Engineer: How does a binder cover a site that mixes oily side chains, charged groups and a strand's polar backbone? That is the problem posed by the helicase ATP-binding domain of zebrafish DNA excision repair protein ERCC-6-like.

The target sequence is: SLYRDGRKGGILADDMGLGKTIQVISFLSGMYDAELANHTLLVMPTSLIKNWVREFAKWTPGMRVKEFHGSSKTERNRNLERIQRKGGVIITTYQMLINNYEQLGSNGHREFKWDYVILDEAHKIKTSSTKTAKSAHAIPAKNRVLLTGTPVQNNLREMWALFDFACQG

The starting minibinder, of 86 residues, is: MSRQFKAIIKFIERIVFRPEFPKTPFTFYFYNEEEGEIISIAFYRDKKDNPTALILYYNPKTGEAYTVKIVNDKGKLKVDIKEEKR

Co-folded model of the target and the binder:
Amino acid sequence: SLYRDGRKGGILADDMGLGKTIQVISFLSGMYDAELANHTLLVMPTSLIKNWVREFAKWTPGMRVKEFHGSSKTERNRNLERIQRKGGVIITTYQMLINNYEQLGSNGHREFKWDYVILDEAHKIKTSSTKTAKSAHAIPAKNRVLLTGTPVQNNLREMWALFDFACQG
Amino acid sequence: MSRQFKAIIKFIERIVFRPEFPKTPFTFYFYNEEEGEIISIAFYRDKKDNPTALILYYNPKTGEAYTVKIVNDKGKLKVDIKEEKR
């Protein structure tokens, strides 16, 4: 394909946030390799599922990645059990998070604590649903991560306000 | 400075050299509930088109705060760590 510097008349494939996915995947790979993490719940708008699945397969083919969405309850349950037992990443949607947060935070009999709960496109969700924030907080996690395309201002107060919204308990 | 934060810094030093470094800015916001650590990492390109990461760290339990700026300046790594006093 033809690449041009900046926006001078070519198609710039990387402008659509594709660099975000590789940086996140590389971060998780590094944390898993360092044994600082083994269980990640990654939540996104439905439209992004295929892209994230493709990017994980491309950049970390050895990482166990399973989807928790779609109409088959049996398949969703199997995928969740597999990741909770063996480690890896569960990819799911905001709708599934809202509808299944109790299940996502348990392994049948007791609380299950994720190493990472990651919310992609969080800026699109935080202003639209207190229920989304409460569902995300109800899932036990060591680390909570919000991904956004909005530039961060150098302001600890704004940073805290964003996490207070996402981590409201 | 926690082990996790040090590991994050080391990892970000590698990211700014990746050819896949994004042209569109984005931010990670981390919250480690057990340690009380709040970390933001903004990835962007500065005015000279250098891959750049700006890391803000705050632990409300201890009052510890850092600003870390990491730049790939035409192949040369520049790291500036500033402890913030509150």

Analyst: Its first strand pairs with a target strand through backbone hydrogen bonds, while its first helix lies against a target helix. All structures and binding outcomes here come from computation, not measurement. Each design is compared with the template, the best design so far.

Engineer: What does p.Thr24Lys do in the loop before the first strand?

Analyst: Predicted affinity stays about level. Thr24 only grazes target Asp15, whereas lysine forms a salt bridge with it. The cost of taking water from both charges may offset their attraction. The template stays.

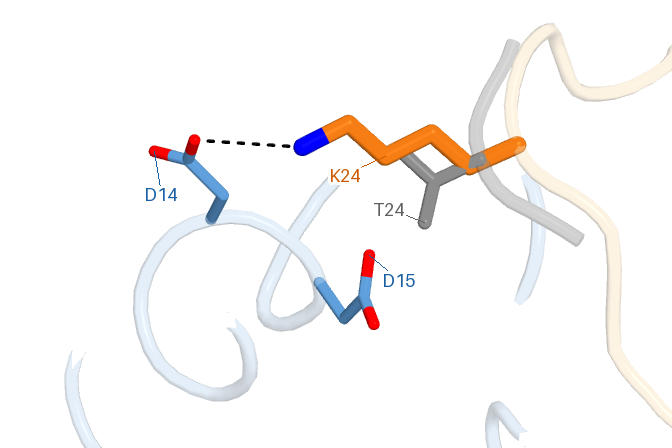
Substitution p.Thr24Lys, with the old side chain gray, the new one orange, and target Asp14 and Asp15 blue. Here and below, any dashes link polar atoms that lie close in one sampled model; only those that persist from model to model count as bonds in the text.

Engineer: And p.Phe30Ile, in the first strand?

Analyst: This design is predicted to bind far more tightly and becomes the template. Phenylalanine rests against target Phe27, Tyr116 and Val145, while isoleucine keeps only Val145. The contacts alone don't explain the gain, but a smaller, beta-branched side chain may let the paired strands fit better.

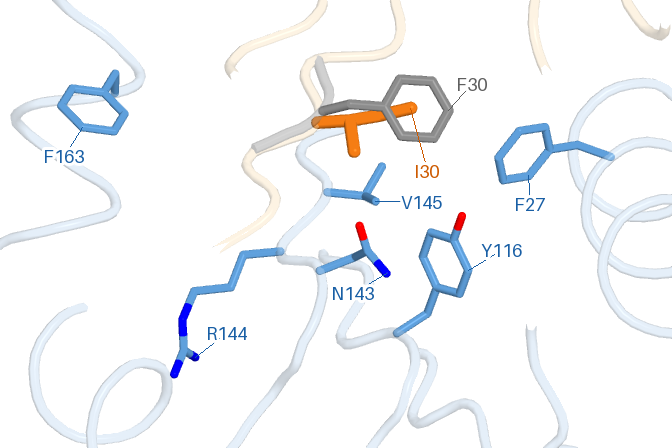
Substitution p.Phe30Ile beside target Phe27, Tyr116 and Val145.

Engineer: What about p.Asn32Ser, further along that strand?

Analyst: It is computed to be roughly neutral and is not kept. Serine gives up asparagine's packing against target Asn143 but still hydrogen-bonds to it, which may be enough.

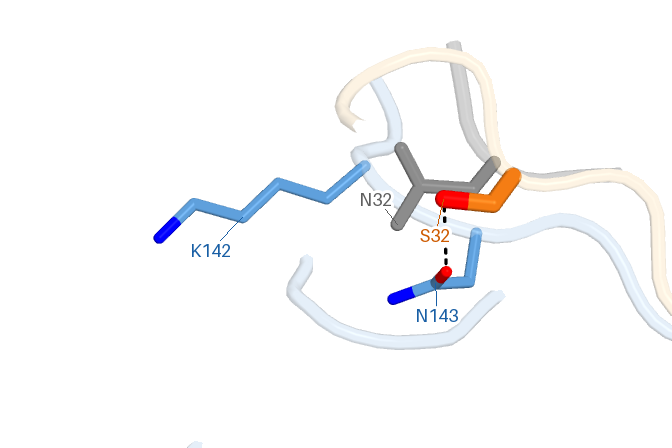
Substitution p.Asn32Ser with target Lys142 and Asn143.

Engineer: How does p.Ile30Gly fare?

Analyst: Predicted affinity falls sharply, so Ile30 stays. Packing against target Val145 dwindles to glancing contact with it and Arg144, although binder Thr27, Phe28 and Leu54 gain contacts. Glycine probably leaves a gap and makes the strand too flexible.

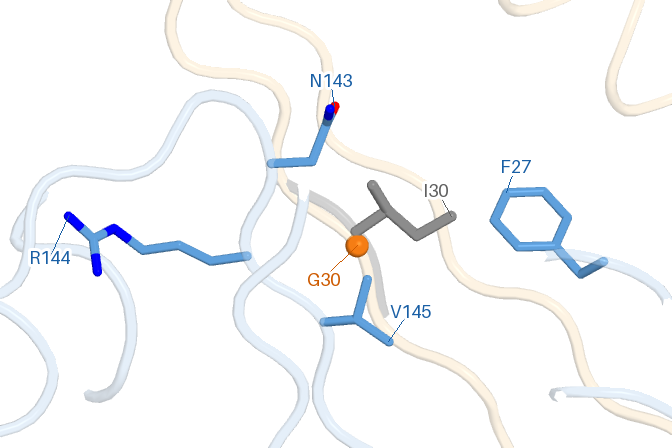
Substitution p.Ile30Gly near target Phe27, Arg144 and Val145.

Engineer: What happens with p.Asn32Asp?

Analyst: It is predicted to impair binding and is dropped. Aspartate loses the hydrogen bond to target Asn143 and only brushes that residue and Lys142. Asparagine and serine side chains can both donate a hydrogen bond, while charged aspartate cannot, which may explain the difference.

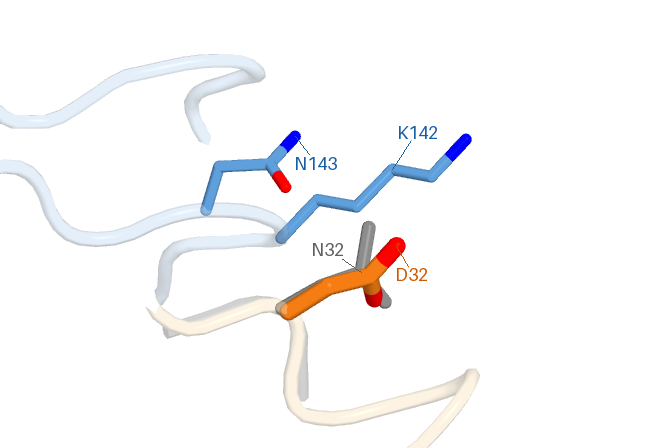
Substitution p.Asn32Asp with target Lys142 and Asn143.

Engineer: And p.Glu20Gln, in the loop after the first helix?

Analyst: Predicted binding hardly changes, and the template stands. Both side chains lie against target Ile22 and Trp59, suggesting that their shared shape matters more than charge.

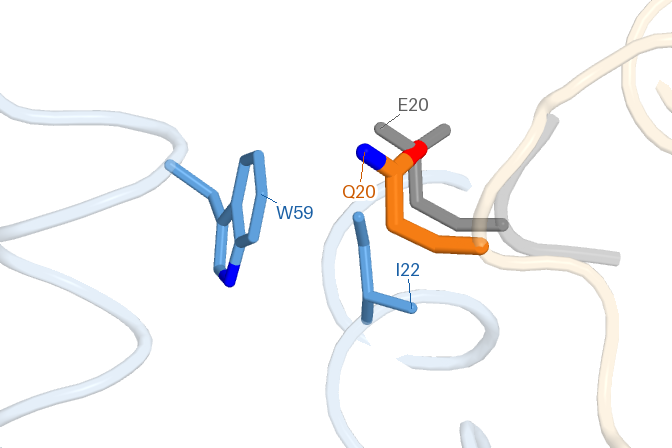
Substitution p.Glu20Gln beside target Ile22 and Trp59.

Engineer: What does p.Ile39Trp do in the second strand?

Analyst: Predicted affinity is much the same, so Ile39 remains. Isoleucine skims target Met159, and the much larger tryptophan merely skims Met159 and Phe163, apparently burying little more. Binder Glu34 also loses its packing against target Lys142.

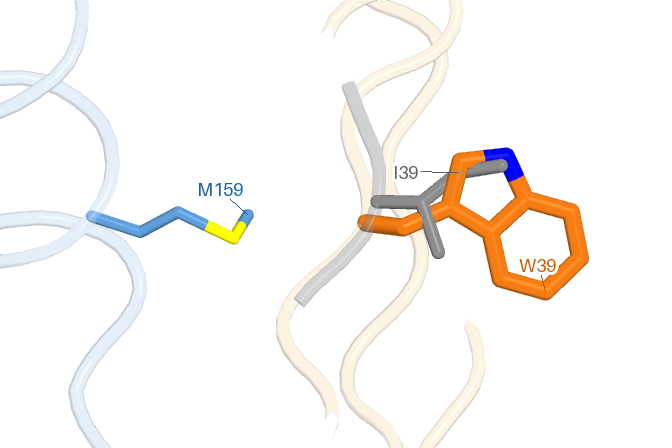
Substitution p.Ile39Trp near target Met159.

Engineer: How about p.Phe26Lys, early in the first strand?

Analyst: That design is predicted to bind far more weakly and is set aside. The ring lies against target Lys20 and Gln23, whereas lysine meets Gly19 and Lys20. Binder Ile15 and Phe43 gain contacts, but binder Phe28 loses target Phe27. Replacing a broad nonpolar surface with a positive charge beside target Lys20 is plausibly the cost.

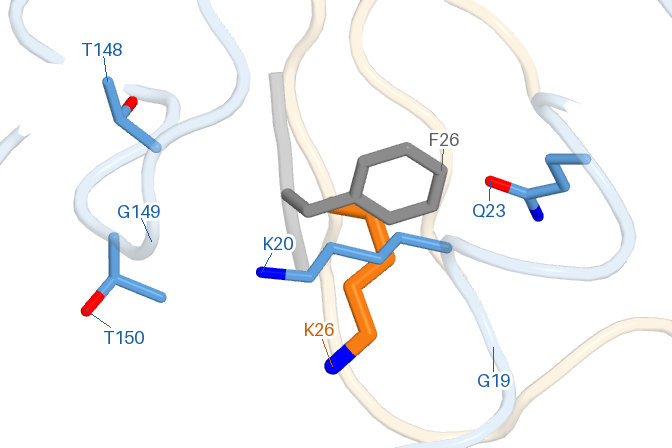
Substitution p.Phe26Lys among target Gly19, Lys20 and Gln23.

Engineer: What follows from p.Tyr31Trp in the same strand?

Analyst: It is computed to be about neutral and is not carried forward. Tryptophan keeps the backbone hydrogen bond to target Arg144 and the contacts with Phe163 and Cys167. It adds packing against Arg144, while binder Tyr29 loses packing against target Leu146, so the changes may cancel.

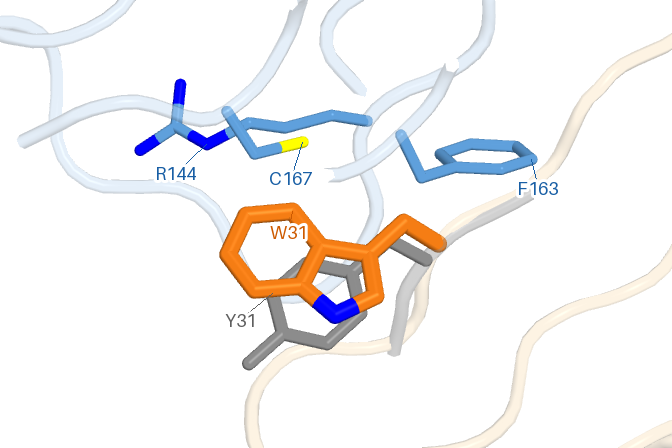
Substitution p.Tyr31Trp with target Arg144, Phe163 and Cys167.

Engineer: And p.Tyr29Ala, in the middle of that strand?

Analyst: Predicted affinity barely moves, and Tyr29 stays. Alanine trades packing against target Leu146, Thr148, Met159 and Leu162 for Phe163, but keeps the backbone hydrogen bond to Leu146. Nearby binder residues gain some contacts and lose others. The backbone seems to matter more here than the ring.

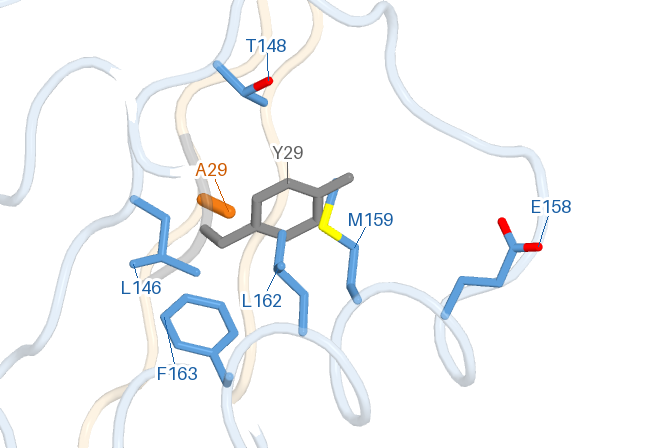
Substitution p.Tyr29Ala among target Leu146, Thr148, Met159, Leu162 and Phe163.

Engineer: What about its neighbor, p.Phe28Met?

Analyst: This is predicted to improve binding, and the design becomes the template. Methionine retains target Phe27 and Leu147 but gives up Val24, which binder Phe26 picks up. Binder Tyr29 loses packing against target Leu146. A flexible nonpolar chain may fit between the target's helix and strand more easily than a rigid ring.

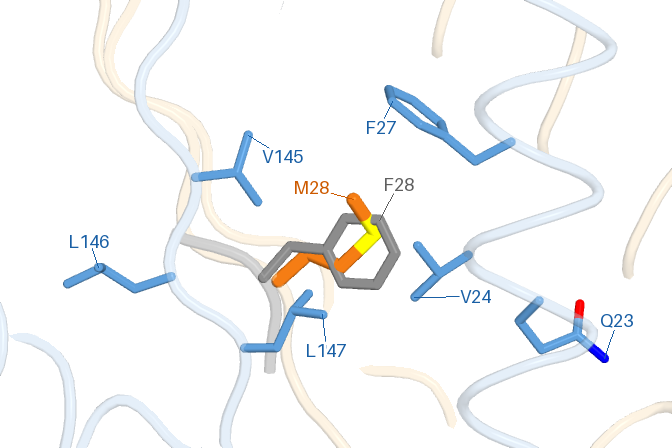
Substitution p.Phe28Met beside target Val24, Phe27 and Leu147.

Engineer: How does p.Thr27Met compare, one position earlier?

Analyst: Predicted binding is essentially unchanged, so Thr27 remains. Methionine keeps the backbone hydrogen bond to target Thr148 and adds packing against Thr148, Val152 and Asn154. Binder Met28 and Tyr29 gain contacts too, while Phe26 loses target Val24. Giving up threonine's preference for strands may offset the extra packing.

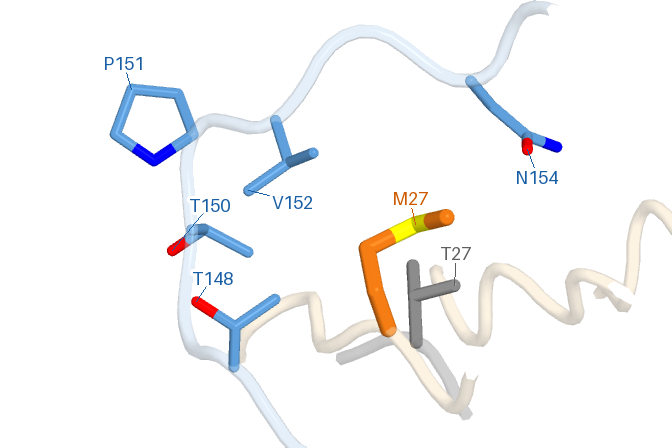
Substitution p.Thr27Met with target Thr148, Val152 and Asn154.

Engineer: What does p.Tyr31Glu do?

Analyst: Predicted affinity rises, making this the template. Glutamate keeps the backbone hydrogen bond to target Arg144 but loses the ring's contacts with Phe163 and Cys167. New hydrogen bonds join binder Arg3 to the backbone of target Ala34, binder Gln4 to target Tyr116, and binder Thr27 to the backbone of target Thr150. Binder Phe11, Phe26 and Glu33 lose some packing. The gain may come from the binder settling differently, since Glu31 shows no salt bridge of its own.

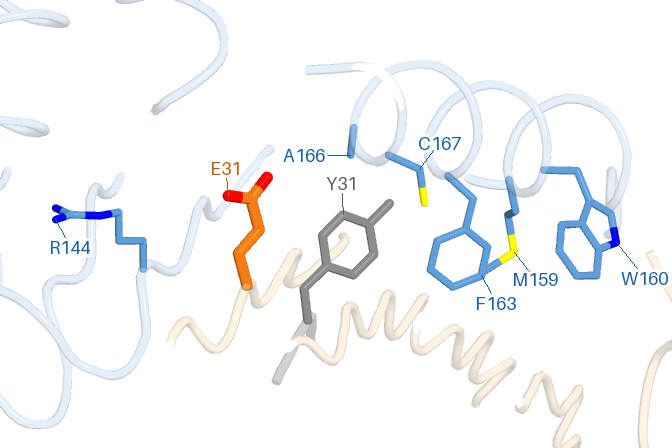
Substitution p.Tyr31Glu near target Arg144, Phe163 and Cys167.

Engineer: And p.Ala65Ile, in the fourth strand?

Analyst: It makes little difference to predicted affinity and is not kept. Alanine scarcely reaches target Trp160, and isoleucine has no steady target contact, so the position appears peripheral.

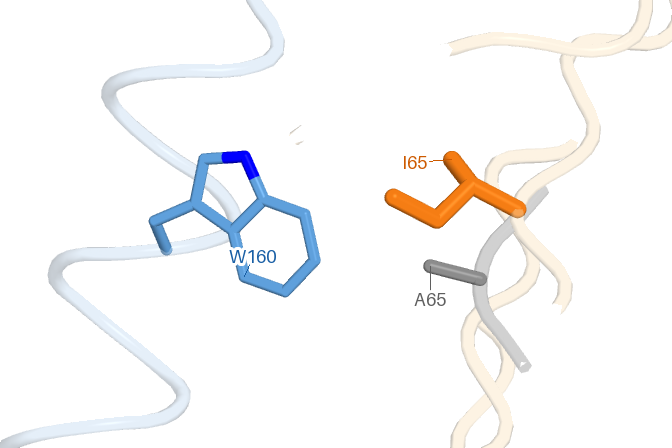
Substitution p.Ala65Ile with target Trp160.

Engineer: What about p.Phe11Thr, in the first helix?

Analyst: The substitution is computed to be favorable and joins the template. Phenylalanine lies against target Ser26 and Phe27, whereas threonine meets Gly30. Binder Ile8 gains target Met31, binder Phe21 gains target Gln23, and binder Ile15 shifts from Gln23 to Ser26. Hydrogen bonds from binder Glu20 to target Gln23 and binder Thr27 to target Thr150 are lost. A smaller side chain may let the helices fit together better.

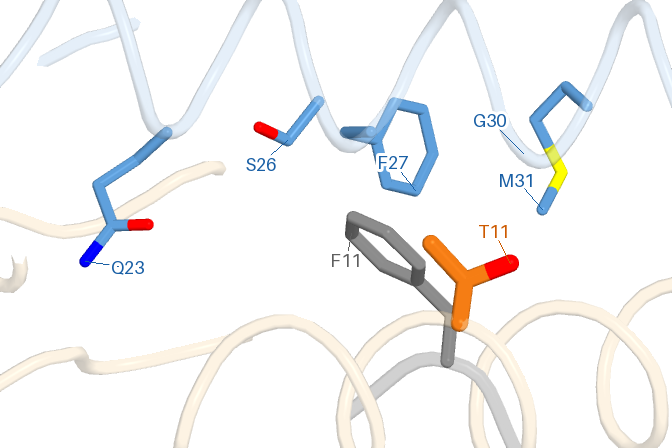
Substitution p.Phe11Thr beside target Ser26, Phe27, Gly30 and Met31.

Engineer: Which design is best overall?

Analyst: The one combining p.Phe11Thr, p.Phe28Met, p.Phe30Ile and p.Tyr31Glu. It is predicted to bind far more tightly than the start, and its interface is modelled with confidence.

Its sequence is: MSRQFKAIIKTIERIVFRPEFPKTPFTMYIENEEEGEIISIAFYRDKKDNPTALILYYNPKTGEAYTVKIVNDKGKLKVDIKEEKR

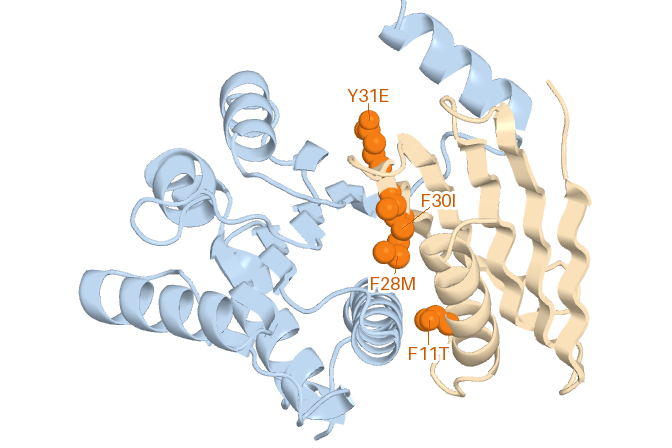
The whole final complex, with the target pale blue, the binder pale orange, and side chains that differ from the start as orange spheres.

Engineer: So what does this target want from a binder?

Analyst: The predictions favor a paired strand, with binder positions 27, 29, 31 and 33 making backbone hydrogen bonds to target Thr148, Leu146, Arg144 and Lys142. Along it, they favor nonpolar side chains: Phe26 against target Lys20 and Gln23, and flexible Met28 and branched Ile30, in preference to phenylalanines, against target Phe27 and Val145.

They also favor glutamate over tyrosine at binder position 31, a hydrogen-bond donor such as asparagine or serine at 32, and threonine over phenylalanine at 11. Binder Ile38, Leu56 and Tyr58 cover the target's nonpolar patch around Met159 and Phe163, though no substitution tests them.

The predictions argue against lysine at binder position 26, glycine at 30 and aspartate at 32. Extra bulk at 27, 31, 39 or 65, or a salt bridge from 24, brings no clear computed gain, so fit appears to matter more than added contact.